# Antibody substitutions against a Limnohabitans cystatin domain protein

The target is a cystatin domain protein from unclassified Limnohabitans.

Target sequence, possibly one domain of the protein: MGGAWAPADAFSPEVQEAARFAVQTFAVQNKARVLYKDVTQARQQVVAGLNFELQLQVTLDGTSRSVSATVWRQPDGSYRLRAWEWLD

Starting antibody Fv, numbered sequentially along each chain: VH: DVQLVESGGGLVQPGGSRKLSCAASGFTFSDYQMHWVRQAPEMGLEWVAYIRAPENPAYYGDTVKGRFTISRDNPKNTLFLQMTSLRSEDTAMYYCARDSADPGGIPEGFGYWGQGTSVTVSS VL: NIMLTQSPSSLAVSAGERVTMSCKSTQSVEERLFGLNILAWYQQKPGQSPKLLIYWASKRHSGVPDRFTGSGSGTDFTLTINSVQPEDLAVYYCHQDFEWFTFGGGTKLEIK

Folding the sequences together gives this model.
Amino acid sequence: MGGAWAPADAFSPEVQEAARFAVQTFAVQNKARVLYKDVTQARQQVVAGLNFELQLQVTLDGTSRSVSATVWRQPDGSYRLRAWEWLD
Amino acid sequence: DVQLVESGGGLVQPGGSRKLSCAASGFTFSDYQMHWVRQAPEMGLEWVAYIRAPENPAYYGDTVKGRFTISRDNPKNTLFLQMTSLRSEDTAMYYCARDSADPGGIPEGFGYWGQGTSVTVSS
Amino acid sequence: NIMLTQSPSSLAVSAGERVTMSCKSTQSVEERLFGLNILAWYQQKPGQSPKLLIYWASKRHSGVPDRFTGSGSGTDFTLTINSVQPEDLAVYYCHQDFEWFTFGGGTKLEIK
Repeated sequence: MGGAWAPADAFSPEVQEAARFAVQTFAVQNKARVLYKDVTQARQQVVAGLNFELQLQVTLDGTSRSVSATVWRQPDGSYRLRAWEWLD
Repeated sequence: DVQLVESGGGLVQPGGSRKLSCAASGFTFSDYQMHWVRQAPEMGLEWVAYIRAPENPAYYGDTVKGRFTISRDNPKNTLFLQMTSLRSEDTAMYYCARDSADPGGIPEGFGYWGQGTSVTVSS
Repeated sequence: NIMLTQSPSSLAVSAGERVTMSCKSTQSVEERLFGLNILAWYQQKPGQSPKLLIYWASKRHSGVPDRFTGSGSGTDFTLTINSVQPEDLAVYYCHQDFEWFTFGGGTKLEIK
């Protein structure tokens, strides 16, 4: 059972690092041409480590898309991409 | 080592069809997104079509959408452009080009191009 | 839709001169998480296919002479040739693939 979800600063180093991990991991796992445009909303949750829920604007194969990505930063500092859900 | 060789061009009547091929060698073809780019006589470069690796989806420039189809045969290391309903403005040199983006990488432009194959649409 | 406008459309210079040419986009082509501008420059010599010169706005592709320099960010980009050689006679194109895949109209360089 984790803590409550709270707003996070979209421009913070922590959110930017989580966004970078999410986009890069999704692109590699799917052999997909995905480029970051913006984080439009960020939330975080204290768990064992931190969960980040990020609403992203990206390109996929050159087209604009919106996505909700969940990134888990584990206590040892490693990252896992927990969810990637297209919103549009 | 990387080599792209287009073929299948030639003279065609307006309204006709033509299928272009691009034979690839020197790299793992199925790992790379691929493009067709064309250049009308005395004109600039125009992007025509894109296909994701290993396949699908495909996307097209507005001037060819609905008339051209890009496809690939990965076992044969071949990229195709099926053109239909050809118009005089489709007259151009057609190049295949390799997208430089490896999976997960930031695009580096098109580092490898073929020599092109010429299509002339004339009555 | 990101459009690219190149200027001038053509120019002529003497060998050894420094030239600059411009590429302007209607929207930013910067991927801000990595700080890279997704903009490339190509050289097309008469009768040849295009060759990649510069990618990420300023990175020279393998084998490109260091007289070719790319600069700029966001929406404004420049290709500079510090000491033009006779073999640099070509049309130069900028290209972005941040969102869709578009080319500029080209700048034709002639050597007097």

All structures and binding outcomes here are computed predictions, not measurements.

## VL E31Q

VL Glu31, in CDR-L1, rests against target Leu35. With glutamine here, computed binding goes down, and the starting design remains the running best. Gln31 lies against target Tyr36 instead, and neighbouring VL Arg32 loses its hydrogen bond to the target Lys37 backbone. Removing the charge may unsettle this loop.

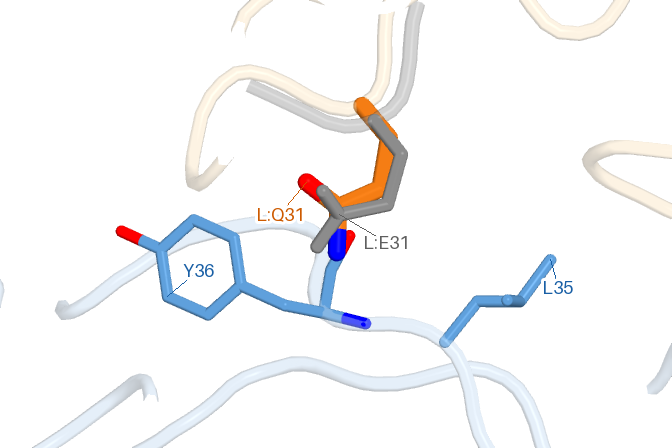
VL E31Q near target Leu35 and Tyr36, with the old side chain gray, the new one orange and target residues blue. Only one of the repeated predictions is pictured each time, with dashes for its possible hydrogen bonds; only those that persist from model to model count as bonds in the text.

## VH I106L

VH Ile106, in CDR-H3, only grazes target Leu35. Computed binding holds level with leucine, so the running best stands. The contact stays marginal, which probably explains why either isomer serves.

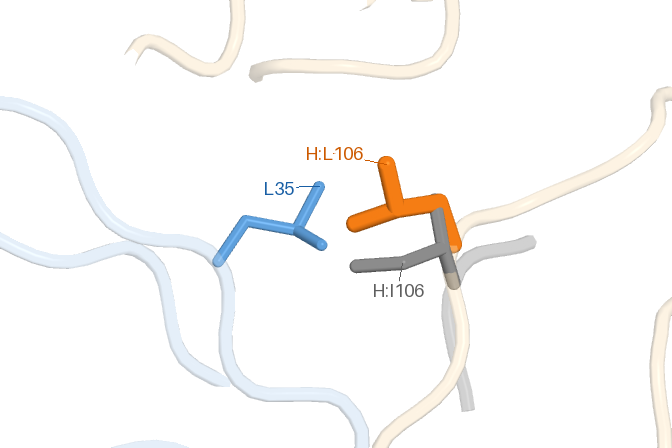
VH I106L beside target Leu35.

## VH Q33D

VH Gln33, in CDR-H1, brushes target Lys31 and Arg33. The aspartate variant is less likely to bind, by the model, and is dropped. Asp33 forms no salt bridge, while VH Tyr50 and VL Asp97 lose packing against target Arg33. The shorter acid may be poorly placed to pair with the nearby positive charges.

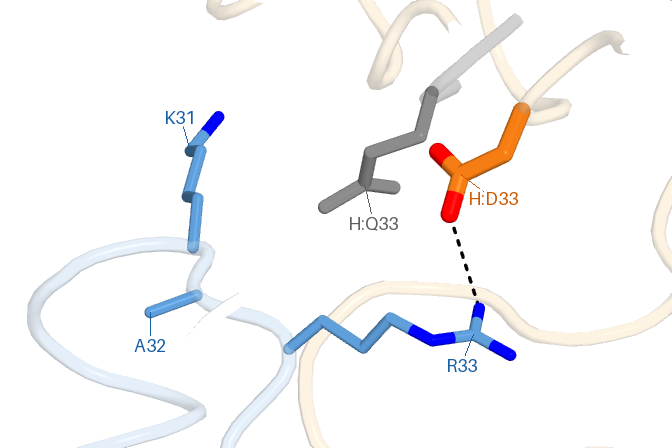
VH Q33D with target Lys31, Ala32 and Arg33.

## VL R32D

VL Arg32, in CDR-L1, forms a salt bridge with target Asp38 and a hydrogen bond to the target Lys37 backbone. Reversing its charge sends computed binding sharply down, and the variant is discarded. The model cannot place the complex reliably. Aspartate would likely forfeit both interactions and repel target Asp38.

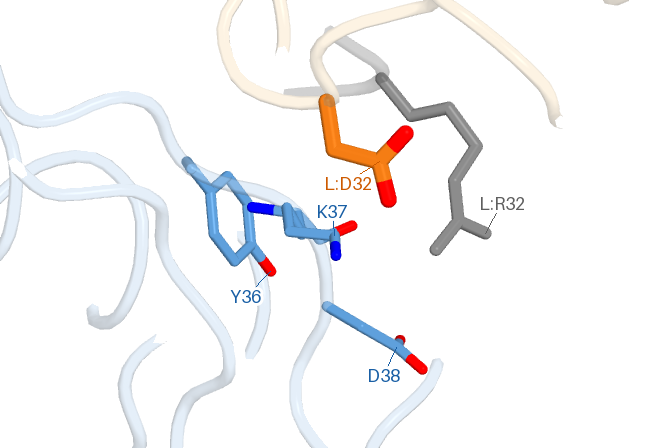
VL R32D with target Tyr36, Lys37 and Asp38.

## VH A53S

VH Ala53, in CDR-H2, has only slight contact with target Lys31. Serine leaves computed binding about where it was and is not kept. Its hydroxyl gains no hydrogen bond to the target, probably because it sits too far away.

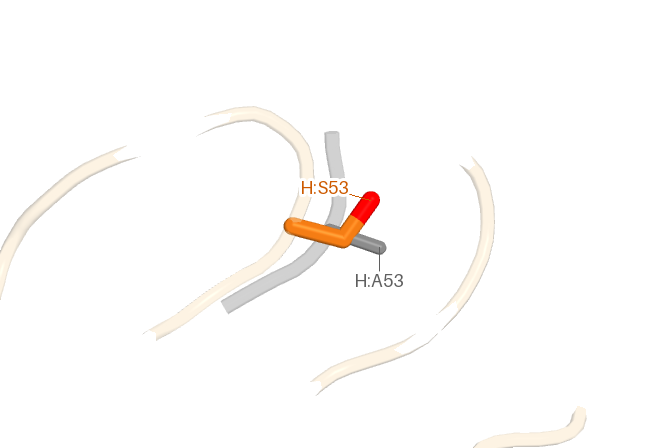
VH A53S, with no target residue near enough to draw.

## VL L33F

VL Leu33, in CDR-L1, nestles against target Gln16, Ala19 and Arg20 on the helix and Tyr36 on a strand. Its backbone also hydrogen-bonds to that arginine. By the model, the phenylalanine variant is about as likely to bind, so leucine stays. The ring keeps the packing except at target Gln16 but loses the hydrogen bond. This patch seems to accept either hydrophobic shape.

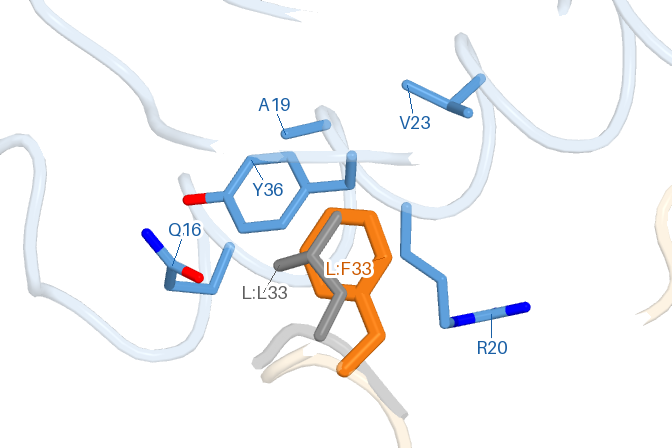
VL L33F among target Gln16, Ala19, Arg20, Val23 and Tyr36.

## VH G104Q

VH Gly104, in CDR-H3, skims target Ala27, Val28 and Ala32. Computed binding is essentially unchanged with glutamine, and the running best holds. Gln104 reaches target Ala27, but VL Asp97 and Phe101 lose contacts with target Arg33, perhaps cancelling the gain.

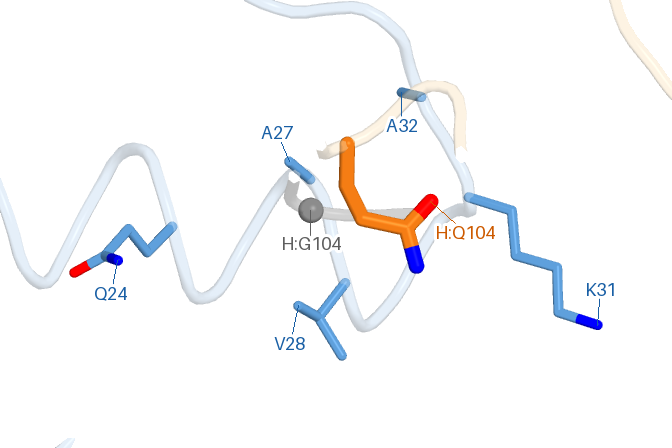
VH G104Q near target Gln24, Ala27, Val28, Lys31 and Ala32.

## VH G104E

The same lightly contacting VH glycine now becomes glutamate. Again computed binding stays level, and glycine is retained. Glu104 lies against target Ala27 and Val28, nonpolar residues that offer its charge no partner, which may be why the added contact brings no benefit.

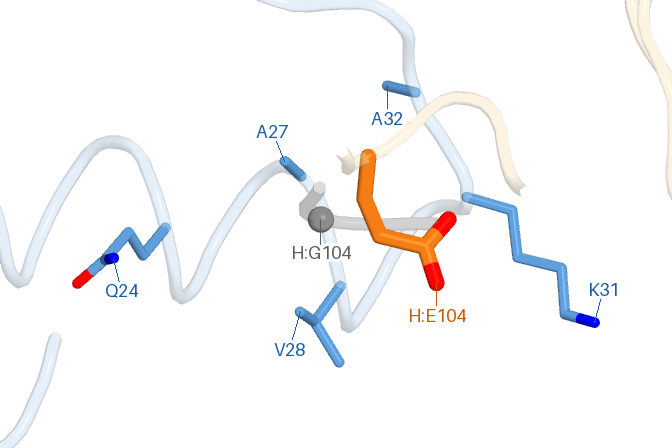
VH G104E near target Gln24, Ala27, Val28, Lys31 and Ala32.

## VH D31E

VH Asp31, in CDR-H1, makes no lasting contact with the target. Glutamate makes no real difference to computed binding and is set aside. The longer acid apparently still falls short of the target.

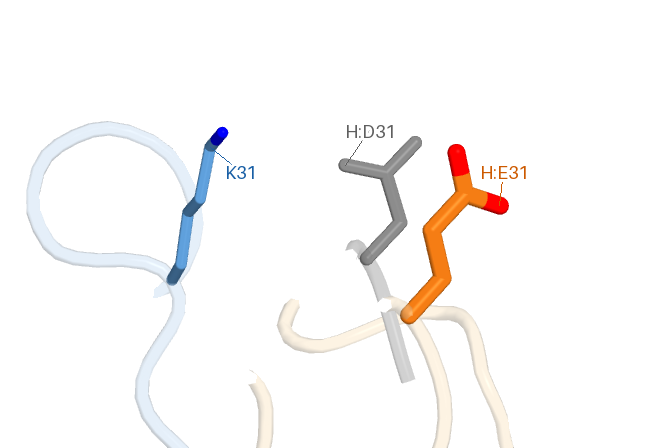
VH D31E and target Lys31.

## VL D97E

VL Asp97, in CDR-L3, holds target Arg33 through a salt bridge, packing and a backbone hydrogen bond. Computed binding goes up with glutamate, and this variant becomes the running best. Glu97 keeps only the salt bridge, while VH Pro103 gains a backbone-to-backbone hydrogen bond with target Arg33 and VL Glu31 meets target Tyr36. Although some packing is lost elsewhere, the extra methylene may let the charges pair in a better geometry.

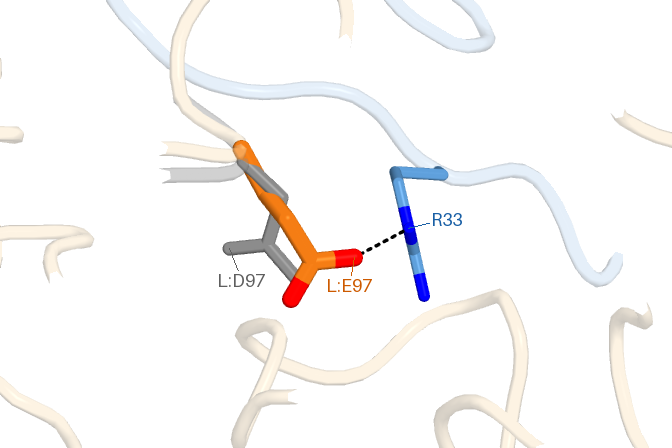
VL D97E facing target Arg33.

## VL L33F with VL Glu97

In the new running best, VL Leu33 contacts target Ala19, Arg20, Val23 and Tyr36. Phenylalanine leaves computed binding steady here too, and is not adopted. It covers the same residues but lacks the backbone hydrogen bond to target Arg20, again suggesting that extra bulk offers no net advantage.

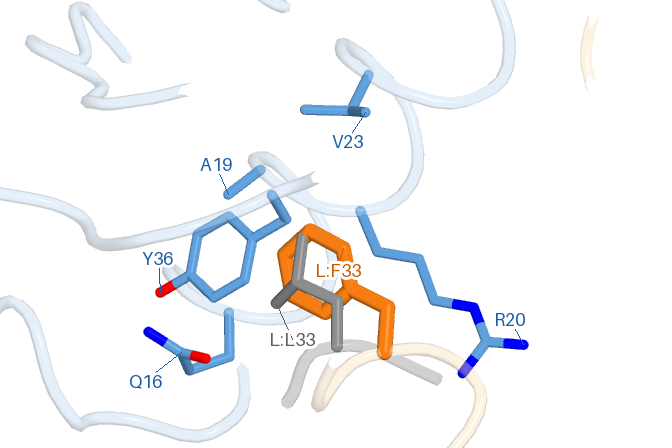
VL L33F among target Gln16, Ala19, Arg20, Val23 and Tyr36.

## VH P107M

VH Pro107, in CDR-H3, sits against target Arg33 and Leu35. The methionine variant is far less likely to bind, by the model, and is dropped. Met107 touches the same residues, but VL Phe98 loses its packing against target Leu35 and its backbone hydrogen bond to target Thr59. Proline's compact, rigid ring probably shapes CDR-H3 while leaving room for CDR-L3.

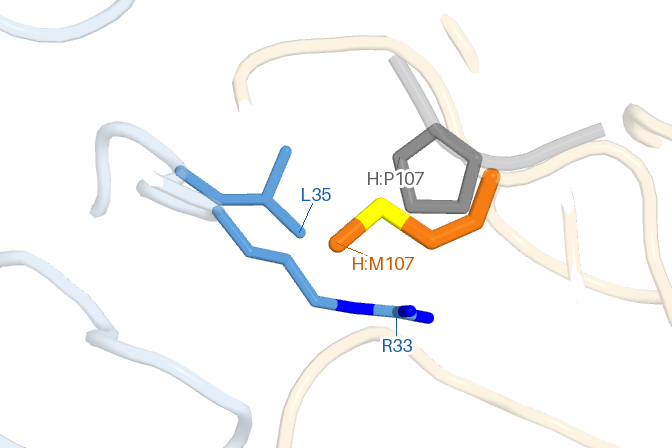
VH P107M with target Arg33 and Leu35.

## VL F34K

VL Phe34, in CDR-L1, leans on Arg20 and Gln24 of the target helix. Lysine raises computed binding, giving a new running best that also carries VL Glu97. Lys34 merely brushes target Arg20 and Val23, so the contacts do not explain the gain. A flexible, water-compatible side chain may simply suit this polar spot better than a ring.

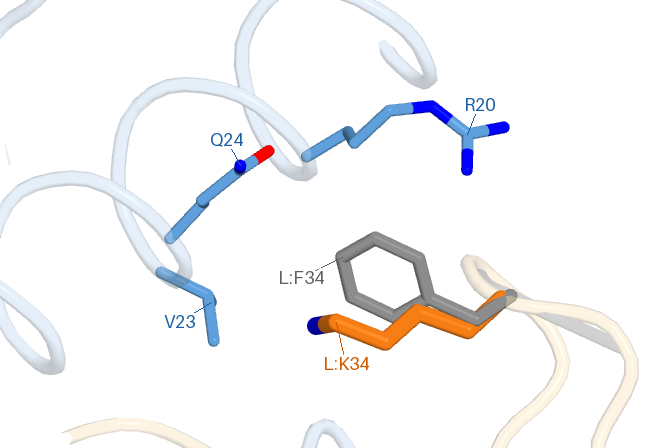
VL F34K near target Arg20, Val23 and Gln24.

## VH D99Y

VH Asp99, in CDR-H3, makes a salt bridge with target Arg33. With tyrosine, computed binding falls steeply, and aspartate stays. Tyr99 lies against the arginine, and VH Asp102 and Gly105 gain backbone hydrogen bonds to it. These neutral interactions apparently cannot replace the charge pair.

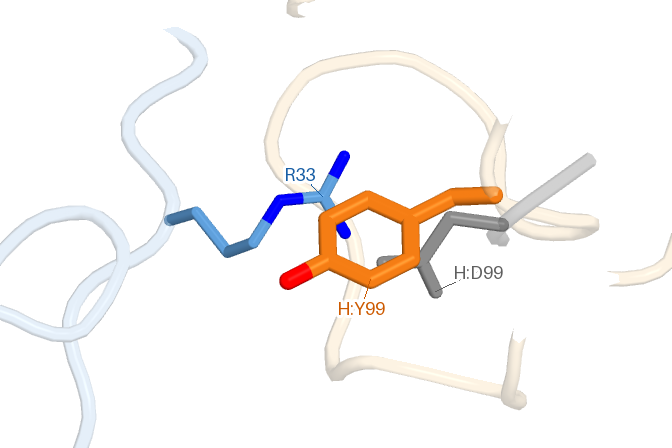
VH D99Y facing target Arg33.

## VH P103Y

VH Pro103, in CDR-H3, contacts target Lys31. The tyrosine variant is about as likely to bind, by the model, so the running best is unchanged. Tyr103 spreads over target Ala27, Lys31 and Ala32, but VL Glu31 and Phe98 lose touch with target Leu35. The gains and losses may balance.

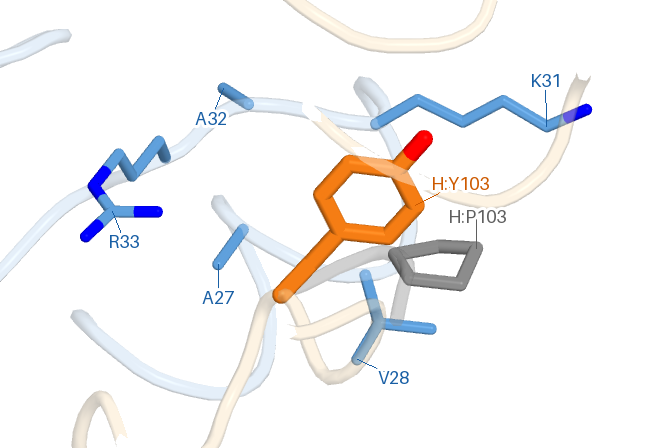
VH P103Y with target Ala27, Val28, Lys31, Ala32 and Arg33.

## VH Y59R

VH Tyr59, in CDR-H2, lies against target Asp61 and Thr63. Up goes computed binding with arginine, which joins VL Glu97 and Lys34 in the running best. Arg59 stays against target Asp61 and hydrogen-bonds to the backbone of target Leu60 and Asp61. VH Gln33 also gains a hydrogen bond to target Arg33, though CDR-L1 gives up some contacts. The guanidinium group likely suits the backbone carbonyls of this acidic turn.

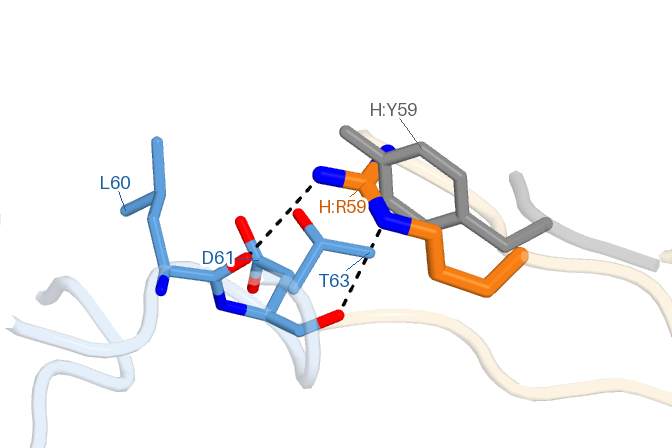
VH Y59R with target Leu60, Asp61 and Thr63.

## VH G104D

VH Gly104 now lightly touches target Gln24, Ala27 and Ala32. Aspartate lowers computed binding and is not kept. Asp104 presses against target Ala27 and Val28, and VL Ile38 loses contact with target Leu35. Aspartate may hold its charge against this nonpolar patch, whereas the longer glutamine and glutamate can turn their polar ends toward water. They were tried on the starting design, however, so the comparison is indirect.

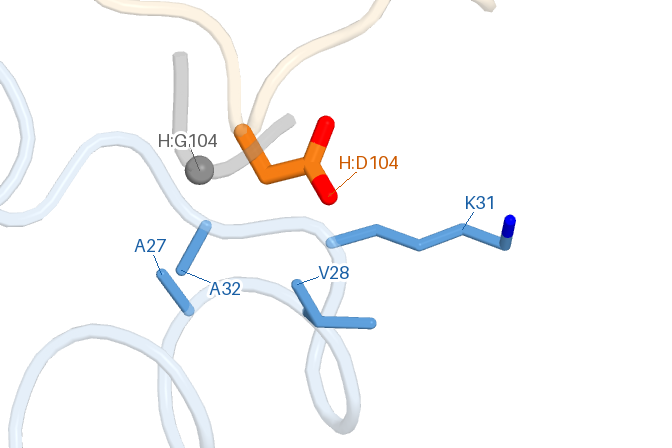
VH G104D near target Ala27, Val28, Lys31 and Ala32, with the old binder superimposed on the new pose.

## The overall best design

The best design combines VL D97E, VL F34K and VH Y59R. By the model, it is far more likely to bind than the starting design, and its interface is predicted with confidence.

Final sequence: VH: DVQLVESGGGLVQPGGSRKLSCAASGFTFSDYQMHWVRQAPEMGLEWVAYIRAPENPARYGDTVKGRFTISRDNPKNTLFLQMTSLRSEDTAMYYCARDSADPGGIPEGFGYWGQGTSVTVSS VL: NIMLTQSPSSLAVSAGERVTMSCKSTQSVEERLKGLNILAWYQQKPGQSPKLLIYWASKRHSGVPDRFTGSGSGTDFTLTINSVQPEDLAVYYCHQEFEWFTFGGGTKLEIK

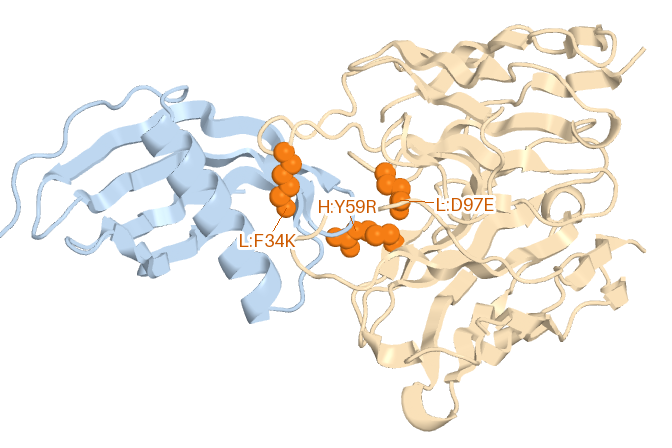
The final complex, with the target pale blue, the binder pale orange and side chains that differ from the start as orange spheres.

## What this target wants from a binder

The predictions favor acids on both chains pairing with target Arg33: aspartate at VH 99 and glutamate at VL 97, supported by neutral VH Gln33. Around target Asp61 they favor basic and hydrogen-bonding side chains, with VH Arg52 making the salt bridge, VH Tyr50 a hydrogen bond and VH Arg59 engaging the backbone. VL Glu99 pairs with target Lys37, and VL Trp100 binds the target Gly62 backbone, though neither was varied.

The nonpolar contacts call for compact proline at VH 107, against target Leu35, and leucine or phenylalanine at VL 33, between the helix and target Tyr36. Next door, at VL 34, lysine is favored over phenylalanine. VL Glu31 and Arg32 are worth keeping, although the arginine's salt bridge is not among the final predicted contacts.

The largest predicted losses come from reversing the charge at VL 32, replacing the acid at VH 99 with tyrosine and putting methionine at VH 107. Aspartate at VH 33 or VH 104 is also best avoided, and larger side chains at VH 103 or VH 104 add contact without improving computed binding.